# A nanobody against the response regulator SirA

The starting design is a nanobody that sits on a largely helical surface of the response regulator SirA from an unclassified Bermanella, using all three CDRs and some framework. All structures and binding effects here are computed, and none has been measured.

Target sequence: MVSQSFDIQLNVINLRCPMPLLKTKQALSSMTAGQVIKVLCTDAGSWRDIPAFIDLTSHTLLSSEQRDEQYVFLIKKGD

Starting nanobody: QVQLVESGGGLVQAGGSLRLSCAASGYTSSIYWMGWFRQAPGKEREGVAAMNIGSGITLYADSVKGRFTISRDKGKNTVYLQMDSLKPEDTATYYCAAITYDSPDPRYHHWGQGTQVTVSS

Structure prediction before any mutation:
């Protein structure tokens, strides 16, 4: 497992679809290009919602991981 | 198991409009997101618009926001892209794509063959 650093952590644990997606979108809109956000969520829908969103943007999905009861994403803000 | 067929592309003058259609067939009950992507010659493919089929949530690339609208026809498993105020920069091959519940890959992995949109000045 690769050690990973981030600038911002977004905790959306226990929020249900669509809130993890919407909060991730909101957080990215306020970031500076090149910054990395770590997103923690538990909603199973987010496993597909967040990549679906990132694929429409210049942001980069650096990693996605399922473990135990959590989904963890690292996303780099694009231009 | 899911097939996507685009239609509605063509040649249009700048400022004009086109409506693209994407008809889904096969195991369509598995579809979770449907989206539109485009690729111009010499450029990387980019996302344009997407819709979550269950919730109806829509997402748009910044470059098309306010000009393009994604919608669906519930009875036909068909998703549309209404493209208004078209610019020469919108010239590209437009692809329909889908995310399904039954794939281990969470990204778009079902793709149509594409439809050409050309916007002349």
């Amino acid at each position: 497992m690769v050690s990973q650093s981030f600038d911002i952590q977004l905790n959306v644990i226990n929020l249900r679809c669509p809130m993890p997606l919407l909060k991730t979108k909101q957080a990215l809109s306020s970031m500076t290009a090149g910054q990395v956000i770590k997103v923690l969520c538990t909603d199973a829908g987010s496993w597909r919602d967040i990549p679906a969103f990132i694929d429409l943007t210049s942001h980069t999905l650096l990693s996605s991981e399922q473990r135990d009861e959590q989904y963890v994403f690292l996303i780099k803000k694009g231009d | 198991q899911v097939q996507l067929v685009e239609s509605g592309g063509g040649l249009v003058q700048a400022g004009g409009s086109l409506r693209l259609s994407c008809a889904a067939s096969g195991y369509t009950s598995s579809i979770y997101w449907m989206g539109w992507f485009r690729q111009a010659p010499g450029k990387e493919r980019e996302g344009v618009a997407a819709m979550n089929i269950g919730s109806g949530i829509t997402l748009y690339a910044d470059s098309v926001k306010g000009r393009f609208t994604i919608s669906r026809d519930k009875g036909k498993n068909t998703v549309y892209l209404q493209m208004d105020s078209l610019k020469p920069e919108d010239t590209a091959t437009y692809y329909c794509a889908a995310i399904t519940y039954d794939s281990p890959d969470p990204r778009y992995h079902h793709w149509g063959q594409g439809t050409q949109v050309t916007v002349s000045s």

Residues are numbered sequentially along each chain, without an antibody numbering scheme. In CDR1, Tyr32 and Trp33 both hydrogen-bond to target Asp49, and the tryptophan also lies against target Leu21 and Ala52. In CDR2, Leu59 rests on target Lys25, Phe53 and Leu56. CDR3 runs past target Arg48 and hydrogen-bonds to it through the loop's backbone, while binder Arg107 forms a salt bridge with target Asp55.

Each mutant is made from, and compared with, the best design so far, which I call the template.

## CDR3 around target Arg48

S103H ranks higher than the starting design and becomes the template. Binder residue 103 hydrogen-bonds to target Arg48 through its backbone whether it is serine or histidine, and a similar bond from binder Asp105 disappears. The imidazole finds no partner of its own, so the contacts do not explain the gain.

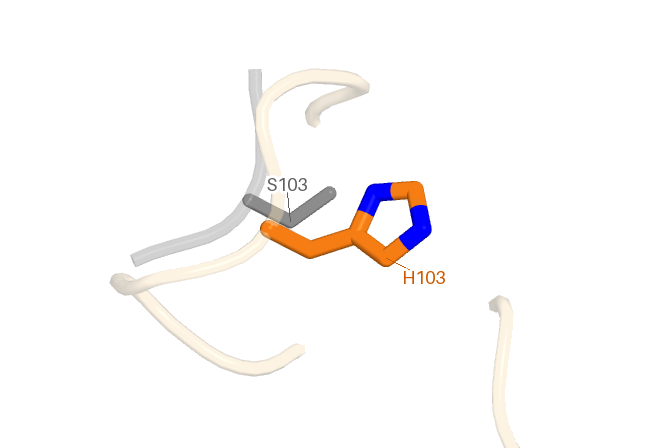
The S103H site, with no target residue near enough to draw; close-ups show old side chains in gray, new ones in orange and target residues in blue. The close-ups each come from a single predicted structure, whose polar contacts are dashed; some don't hold up in repeat predictions, and the text doesn't count them.

P106D is strongly disfavored by the calculation. The binder's proline nestles against target Trp47, Arg48 and Pro51, whereas the aspartate mutant cannot be placed reliably on the target. Proline probably supplies both a nonpolar surface and a restrained loop shape, and a charged, more flexible aspartate offers neither.

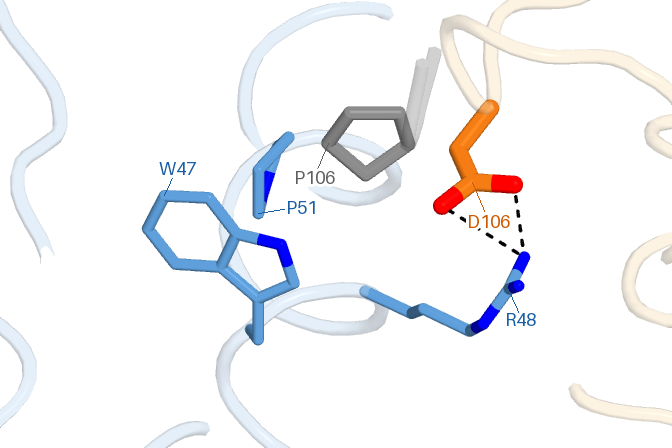
P106D beside target Trp47, Arg48 and Pro51.

Y101L is predicted to strengthen binding and is carried forward. Like the tyrosine, binder Leu101 makes a backbone hydrogen bond to target Arg48, but it also lies against that residue. Binder Leu59 meanwhile loses touch with target Lys25. Arginine has an aliphatic stem beneath its charge, and leucine may fit along it more easily than a rigid ring does.

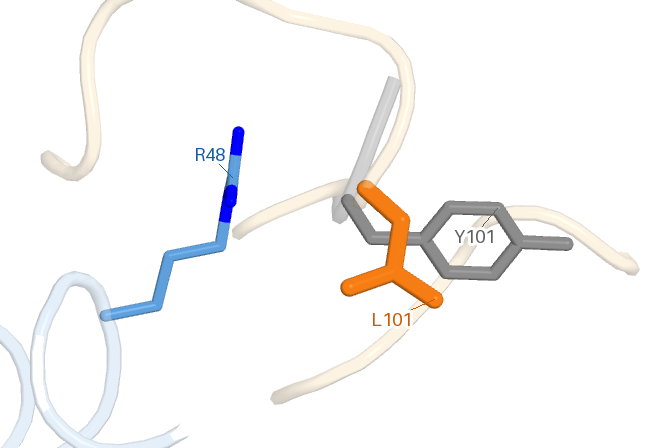
Y101L with target Arg48.

## CDR1 and CDR2 over the target helices

The mutant W33F+I53T+H109Y ranks far lower and is set aside. It has no dependable binding geometry. Of the binder residues replaced, only Trp33 has steady contacts, with target Leu21, Asp49 and Ala52. That makes the lost indole a natural suspect, although the other mutations could act through loop shape.

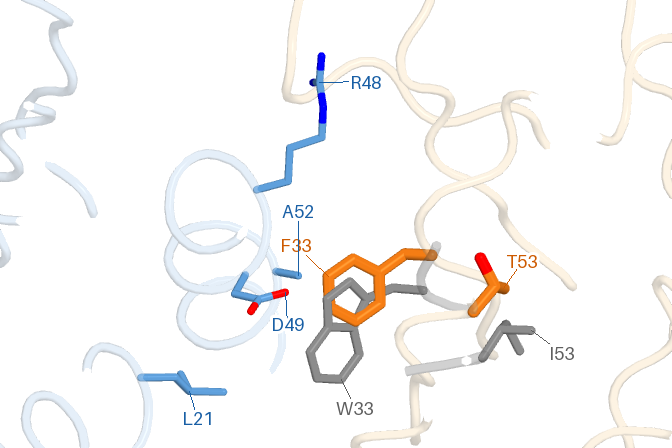
W33F and I53T, with target Leu21, Arg48, Asp49 and Ala52.

For L59G, the predicted effect is strongly negative. Binder Leu59 covers target Phe53 and Leu56, while glycine only grazes the latter. A new hydrogen bond from binder Asn52 to target Asp49 does not make up the difference. The likely cost is an uncovered hydrophobic patch, perhaps with a looser backbone as well, and the leucine stays.

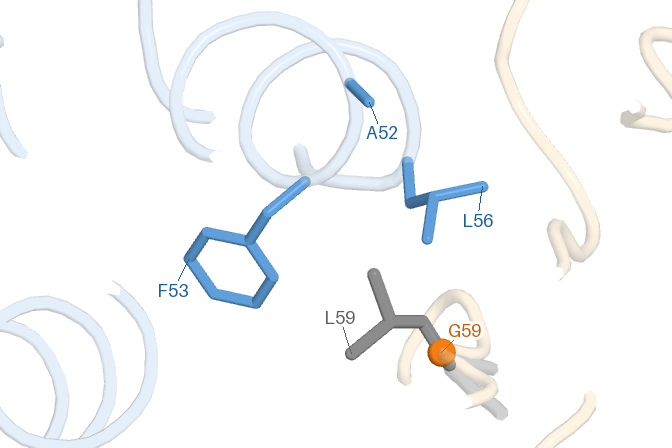
L59G opposite target Ala52, Phe53 and Leu56.

W33F alone is expected to give a weaker binder, so the template keeps its tryptophan. Phenylalanine still meets target Asp49 and Ala52, but it has no NH to donate to the carboxylate and no longer reaches target Leu21. Elsewhere, binder Ile57 leaves target Pro18, and binder Thr100 and Leu101 lose their backbone bonds to target Arg48. A main-chain hydrogen bond appears between binder Gly47 and target Asp55, suggesting that the nanobody settles differently around the smaller ring.

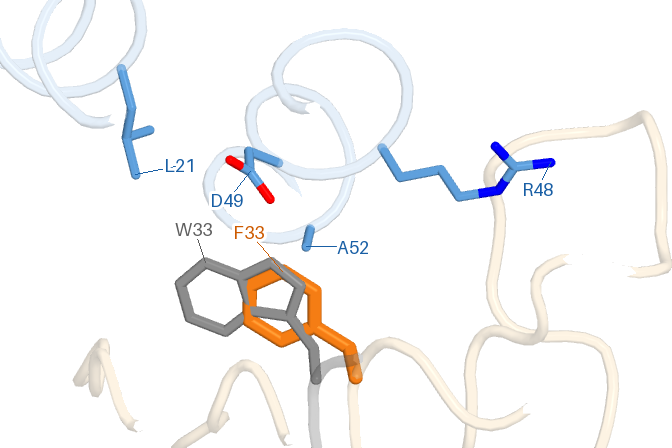
W33F among target Leu21, Arg48, Asp49 and Ala52.

## The CDR3 backbone

The calculation disfavors H103Y, and histidine is retained. The backbone hydrogen bond to target Arg48 survives, as it does with every residue tried at this binder position. Whatever separates serine, histidine and tyrosine here is not apparent from their contacts.

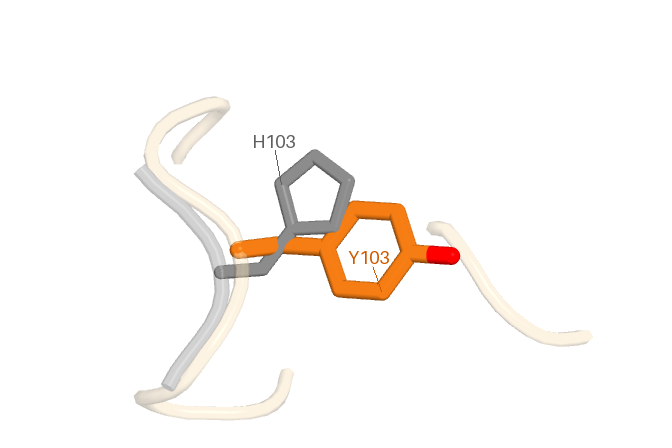
The H103Y site, with no target residue close enough to be shown.

T100Q also ranks lower. Binder Thr100 hydrogen-bonds to target Arg48 through its backbone, but glutamine makes only glancing contact. Binder Asp105 regains its bond to that arginine, while binder Pro106 loses contact with it. The β-branched threonine, which stays, may help hold the loop in a shape that suits the arginine.

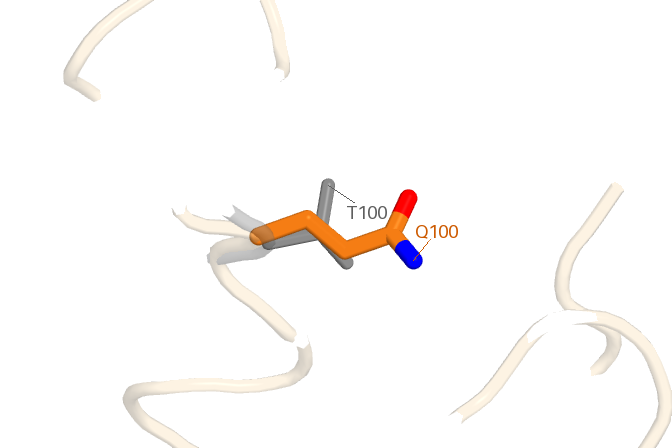
The T100Q site, with no target residue within drawing range.

## Around target Asp49 and Ala52

W33F+N52R+Y108F is favored by the calculation and becomes the template. Binder Asn52 scarcely reaches target Asp49, whereas the longer, positive Arg52 forms a salt bridge with it. Binder Phe33 and Phe108 both touch target Ala52, but position 33 gives up target Leu21 and Asp49, and position 108 gives up target Asp55.

The main-chain bond between binder Gly47 and target Asp55 appears again. Binder Ala50 and Ile57 part from target Leu56 and Pro18, respectively, and binder Lys65 is no longer near the like charge of target Lys25. Since W33F alone is disfavored, its companions apparently compensate. Plausibly the arginine takes over the indole's job of pairing with the carboxylate, but no mutant separates N52R from Y108F.

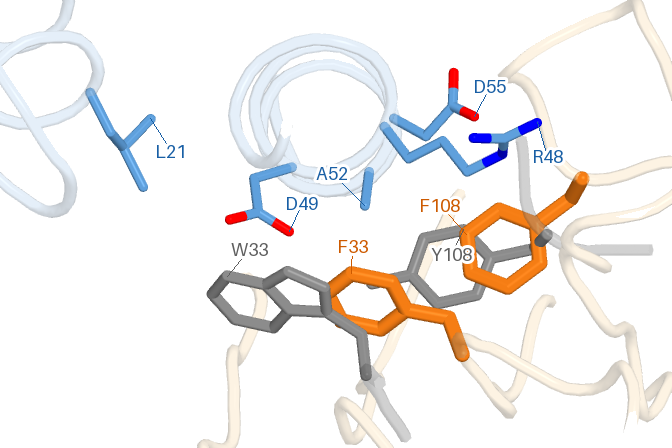
W33F and Y108F, with target Leu21, Arg48, Asp49, Ala52 and Asp55.

The predicted effect of I53T+S55G+I57L is positive, and all three mutations join the template. Binder positions 53 and 55 have no persistent contact before or after. Binder Leu57, however, lies against target Leu21 and Asp49, where the template's isoleucine has no steady partner. Moving the branch point outward may let it cover surface vacated by the tryptophan, though the other two mutations could contribute by reshaping CDR2.

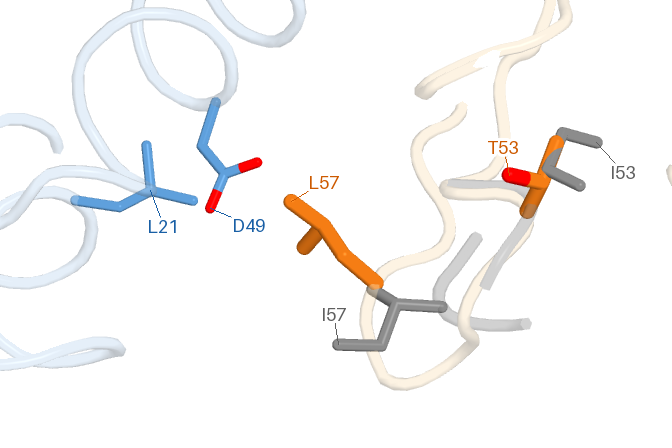
I57L and I53T, with target Leu21 and Asp49.

Y32F+F33S+L59V is predicted to weaken binding greatly and is dropped. Binder Phe32 keeps its ring against target Arg48 and Asp49 but, lacking the hydroxyl, loses the hydrogen bond to the aspartate. Binder Ser33 makes no lasting contact, whereas Phe33 in this template meets target Asp49 and Ala52. Binder Val59 still touches target Phe53 and Leu56 but misses target Ala52, which the leucine now reaches. Each mutation removes something, so the cost may be shared.

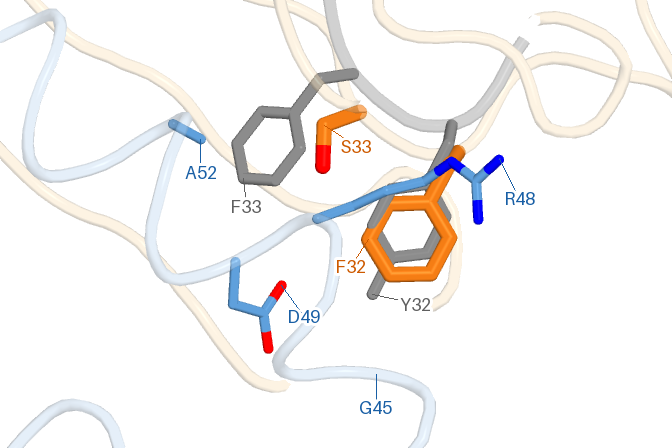
Y32F and F33S, with target Gly45, Arg48, Asp49 and Ala52.

F33V+I99V+R107Y ranks far below the template. Before the change, binder Phe33 contacts target Asp49 and Ala52, binder Ile99 contacts target Arg48, and binder Arg107 now leans on target Leu61. The mutant's placement is too uncertain to read new contacts. Two smaller side chains could leave gaps, but their effect cannot be separated from that of losing the arginine.

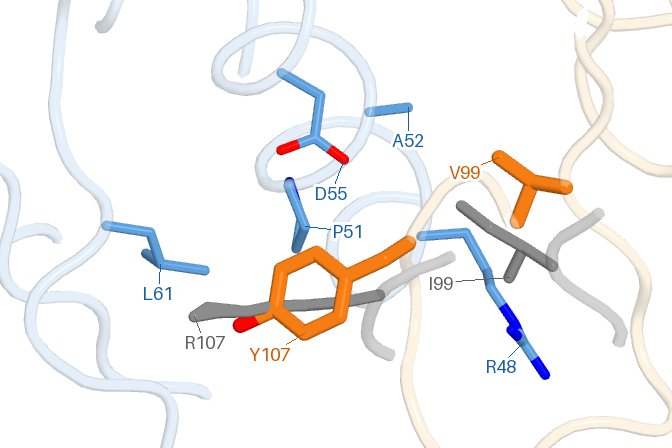
R107Y and I99V, with target Arg48, Pro51, Ala52, Asp55 and Leu61.

With F33G+L57M+F108N, the nanobody is expected to be a much weaker binder, and the template stands. No reliable complex emerges. The mutant loses both phenyl rings that meet target Ala52 and puts a more flexible methionine in place of the leucine beside target Leu21. A small alanine leaves room for bulky partners, so glycine and asparagine may cover it poorly.

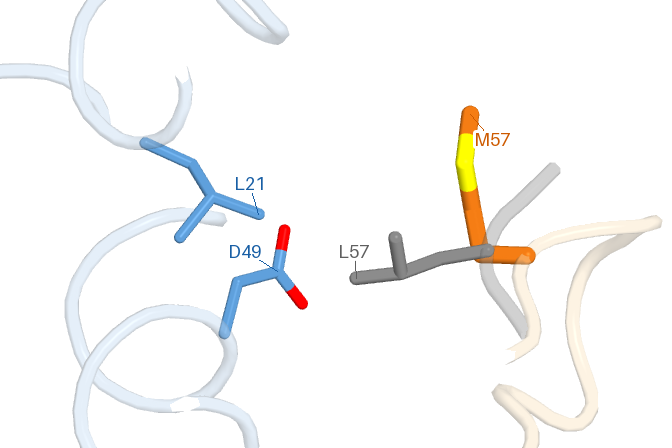
L57M, with the mutant laid onto the earlier design's pose, beside target Leu21 and Asp49.

## Binder position 52 and the surrounding loops

F33Y+R52N+F108W is heavily disfavored and is not kept. The salt bridge to target Asp49 goes, and binder Asn52 finds no steady partner. Yet much is gained: binder Tyr33 hydrogen-bonds to that aspartate, and binder Trp108 bonds to the backbone of target Ala52 and touches target Asp55. Binder Arg107 recovers its salt bridge to target Asp55, and binder Ala50 returns to target Leu56.

Against that, binder Tyr32 and Leu59 lose their packing with target Asp49 and Ala52, respectively, and binder Lys65 is again close to target Lys25. My reading is that the added polar contacts cannot replace binder Arg52, although the larger rings may also disturb the fit.

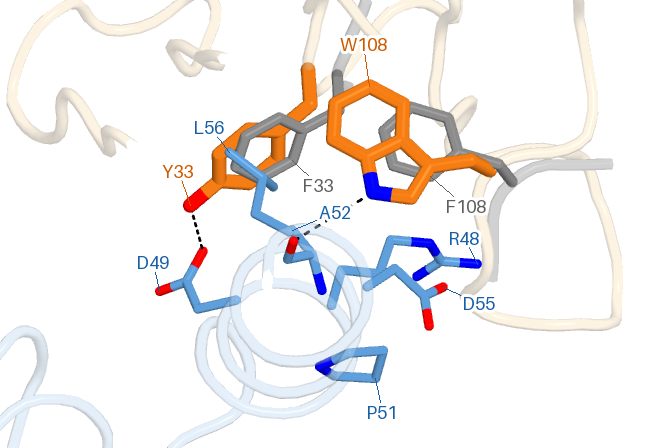
F33Y and F108W, with target Arg48, Asp49, Pro51, Ala52, Asp55 and Leu56.

Y32L+R52N+H103Y has a large negative predicted effect, leaving the template unchanged. The mutant has no trustworthy position on the target. It removes both the hydrogen bond from binder Tyr32 and the salt bridge from binder Arg52, which may leave target Asp49 without polar partners. H103Y, already disfavored alone in an earlier template, may add to the cost.

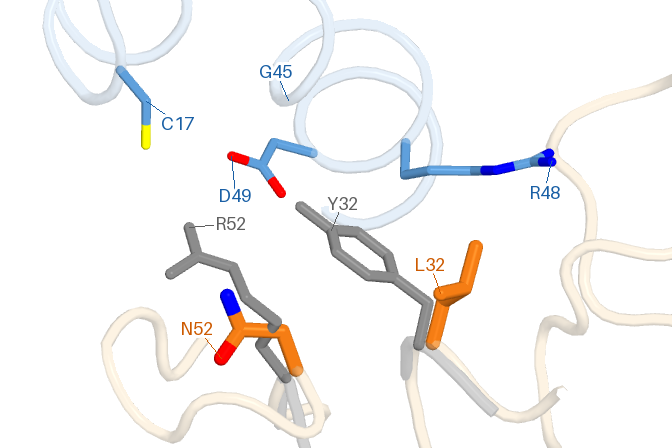
Y32L and R52N, with target Cys17, Gly45, Arg48 and Asp49.

R52S+L57I+I99V ranks much lower and is discarded. Binder Ile57 still meets target Leu21 and Asp49, and binder Val99 still meets target Arg48. Binder Ser52, short and neutral, loses the salt bridge, while binder Leu59 slips off target Leu56. The missing charge pair is the simplest explanation and fits every mutant that removes binder Arg52, though none removes it alone.

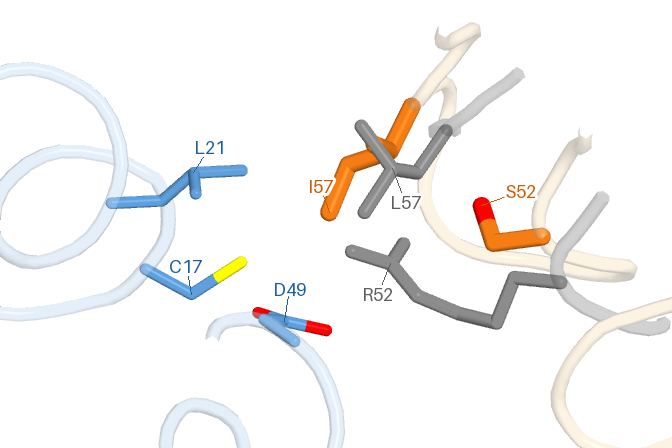
L57I and R52S, with target Cys17, Leu21 and Asp49.

## What this surface of SirA wants

The best design overall carries W33F+N52R+I53T+S55G+I57L+Y101L+S103H+Y108F. It ranks far higher than the start, and its interface is predicted with confidence.

Final nanobody: QVQLVESGGGLVQAGGSLRLSCAASGYTSSIYFMGWFRQAPGKEREGVAAMRTGGGLTLYADSVKGRFTISRDKGKNTVYLQMDSLKPEDTATYYCAAITLDHPDPRFHHWGQGTQVTVSS

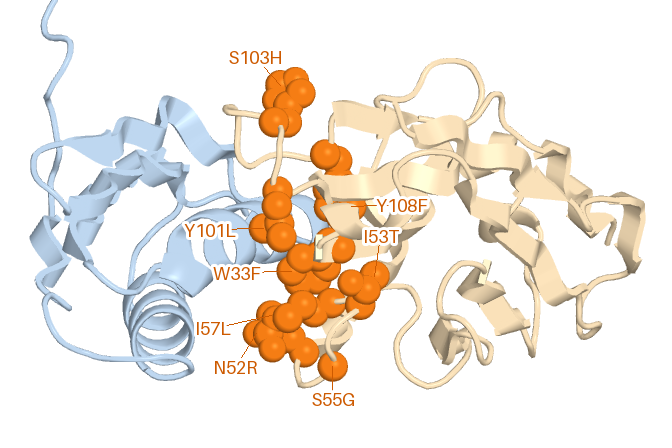
The whole final complex, with the target pale blue, the binder pale orange and side chains that differ from the start as orange spheres.

The predictions favor a binder that gives target Asp49 a hydrogen bond and a countercharge, here from binder Tyr32 and Arg52. Around that polar center they favor substantial nonpolar side chains: binder Phe33 and Phe108 on target Ala52, binder Leu57 on target Leu21, and binder Leu59 over target Phe53 and Leu56. Most of these preferences are inferred from combined mutations, and context matters, since phenylalanine at binder position 33 is favored over tryptophan only alongside N52R and Y108F.

At target Arg48, they favor a CDR3 that offers backbone hydrogen bonds from Thr100, Leu101 and His103, with nonpolar support from Ile99, Leu101 and Pro106.

The clearest things to avoid in the binder are aspartate at 106 and glycine at 59, followed by glutamine at 100 and tyrosine at 103. Combinations that remove Arg52 or put a small residue at 33 are also strongly disfavored, and extra hydrogen bonds elsewhere do not guarantee stronger predicted binding.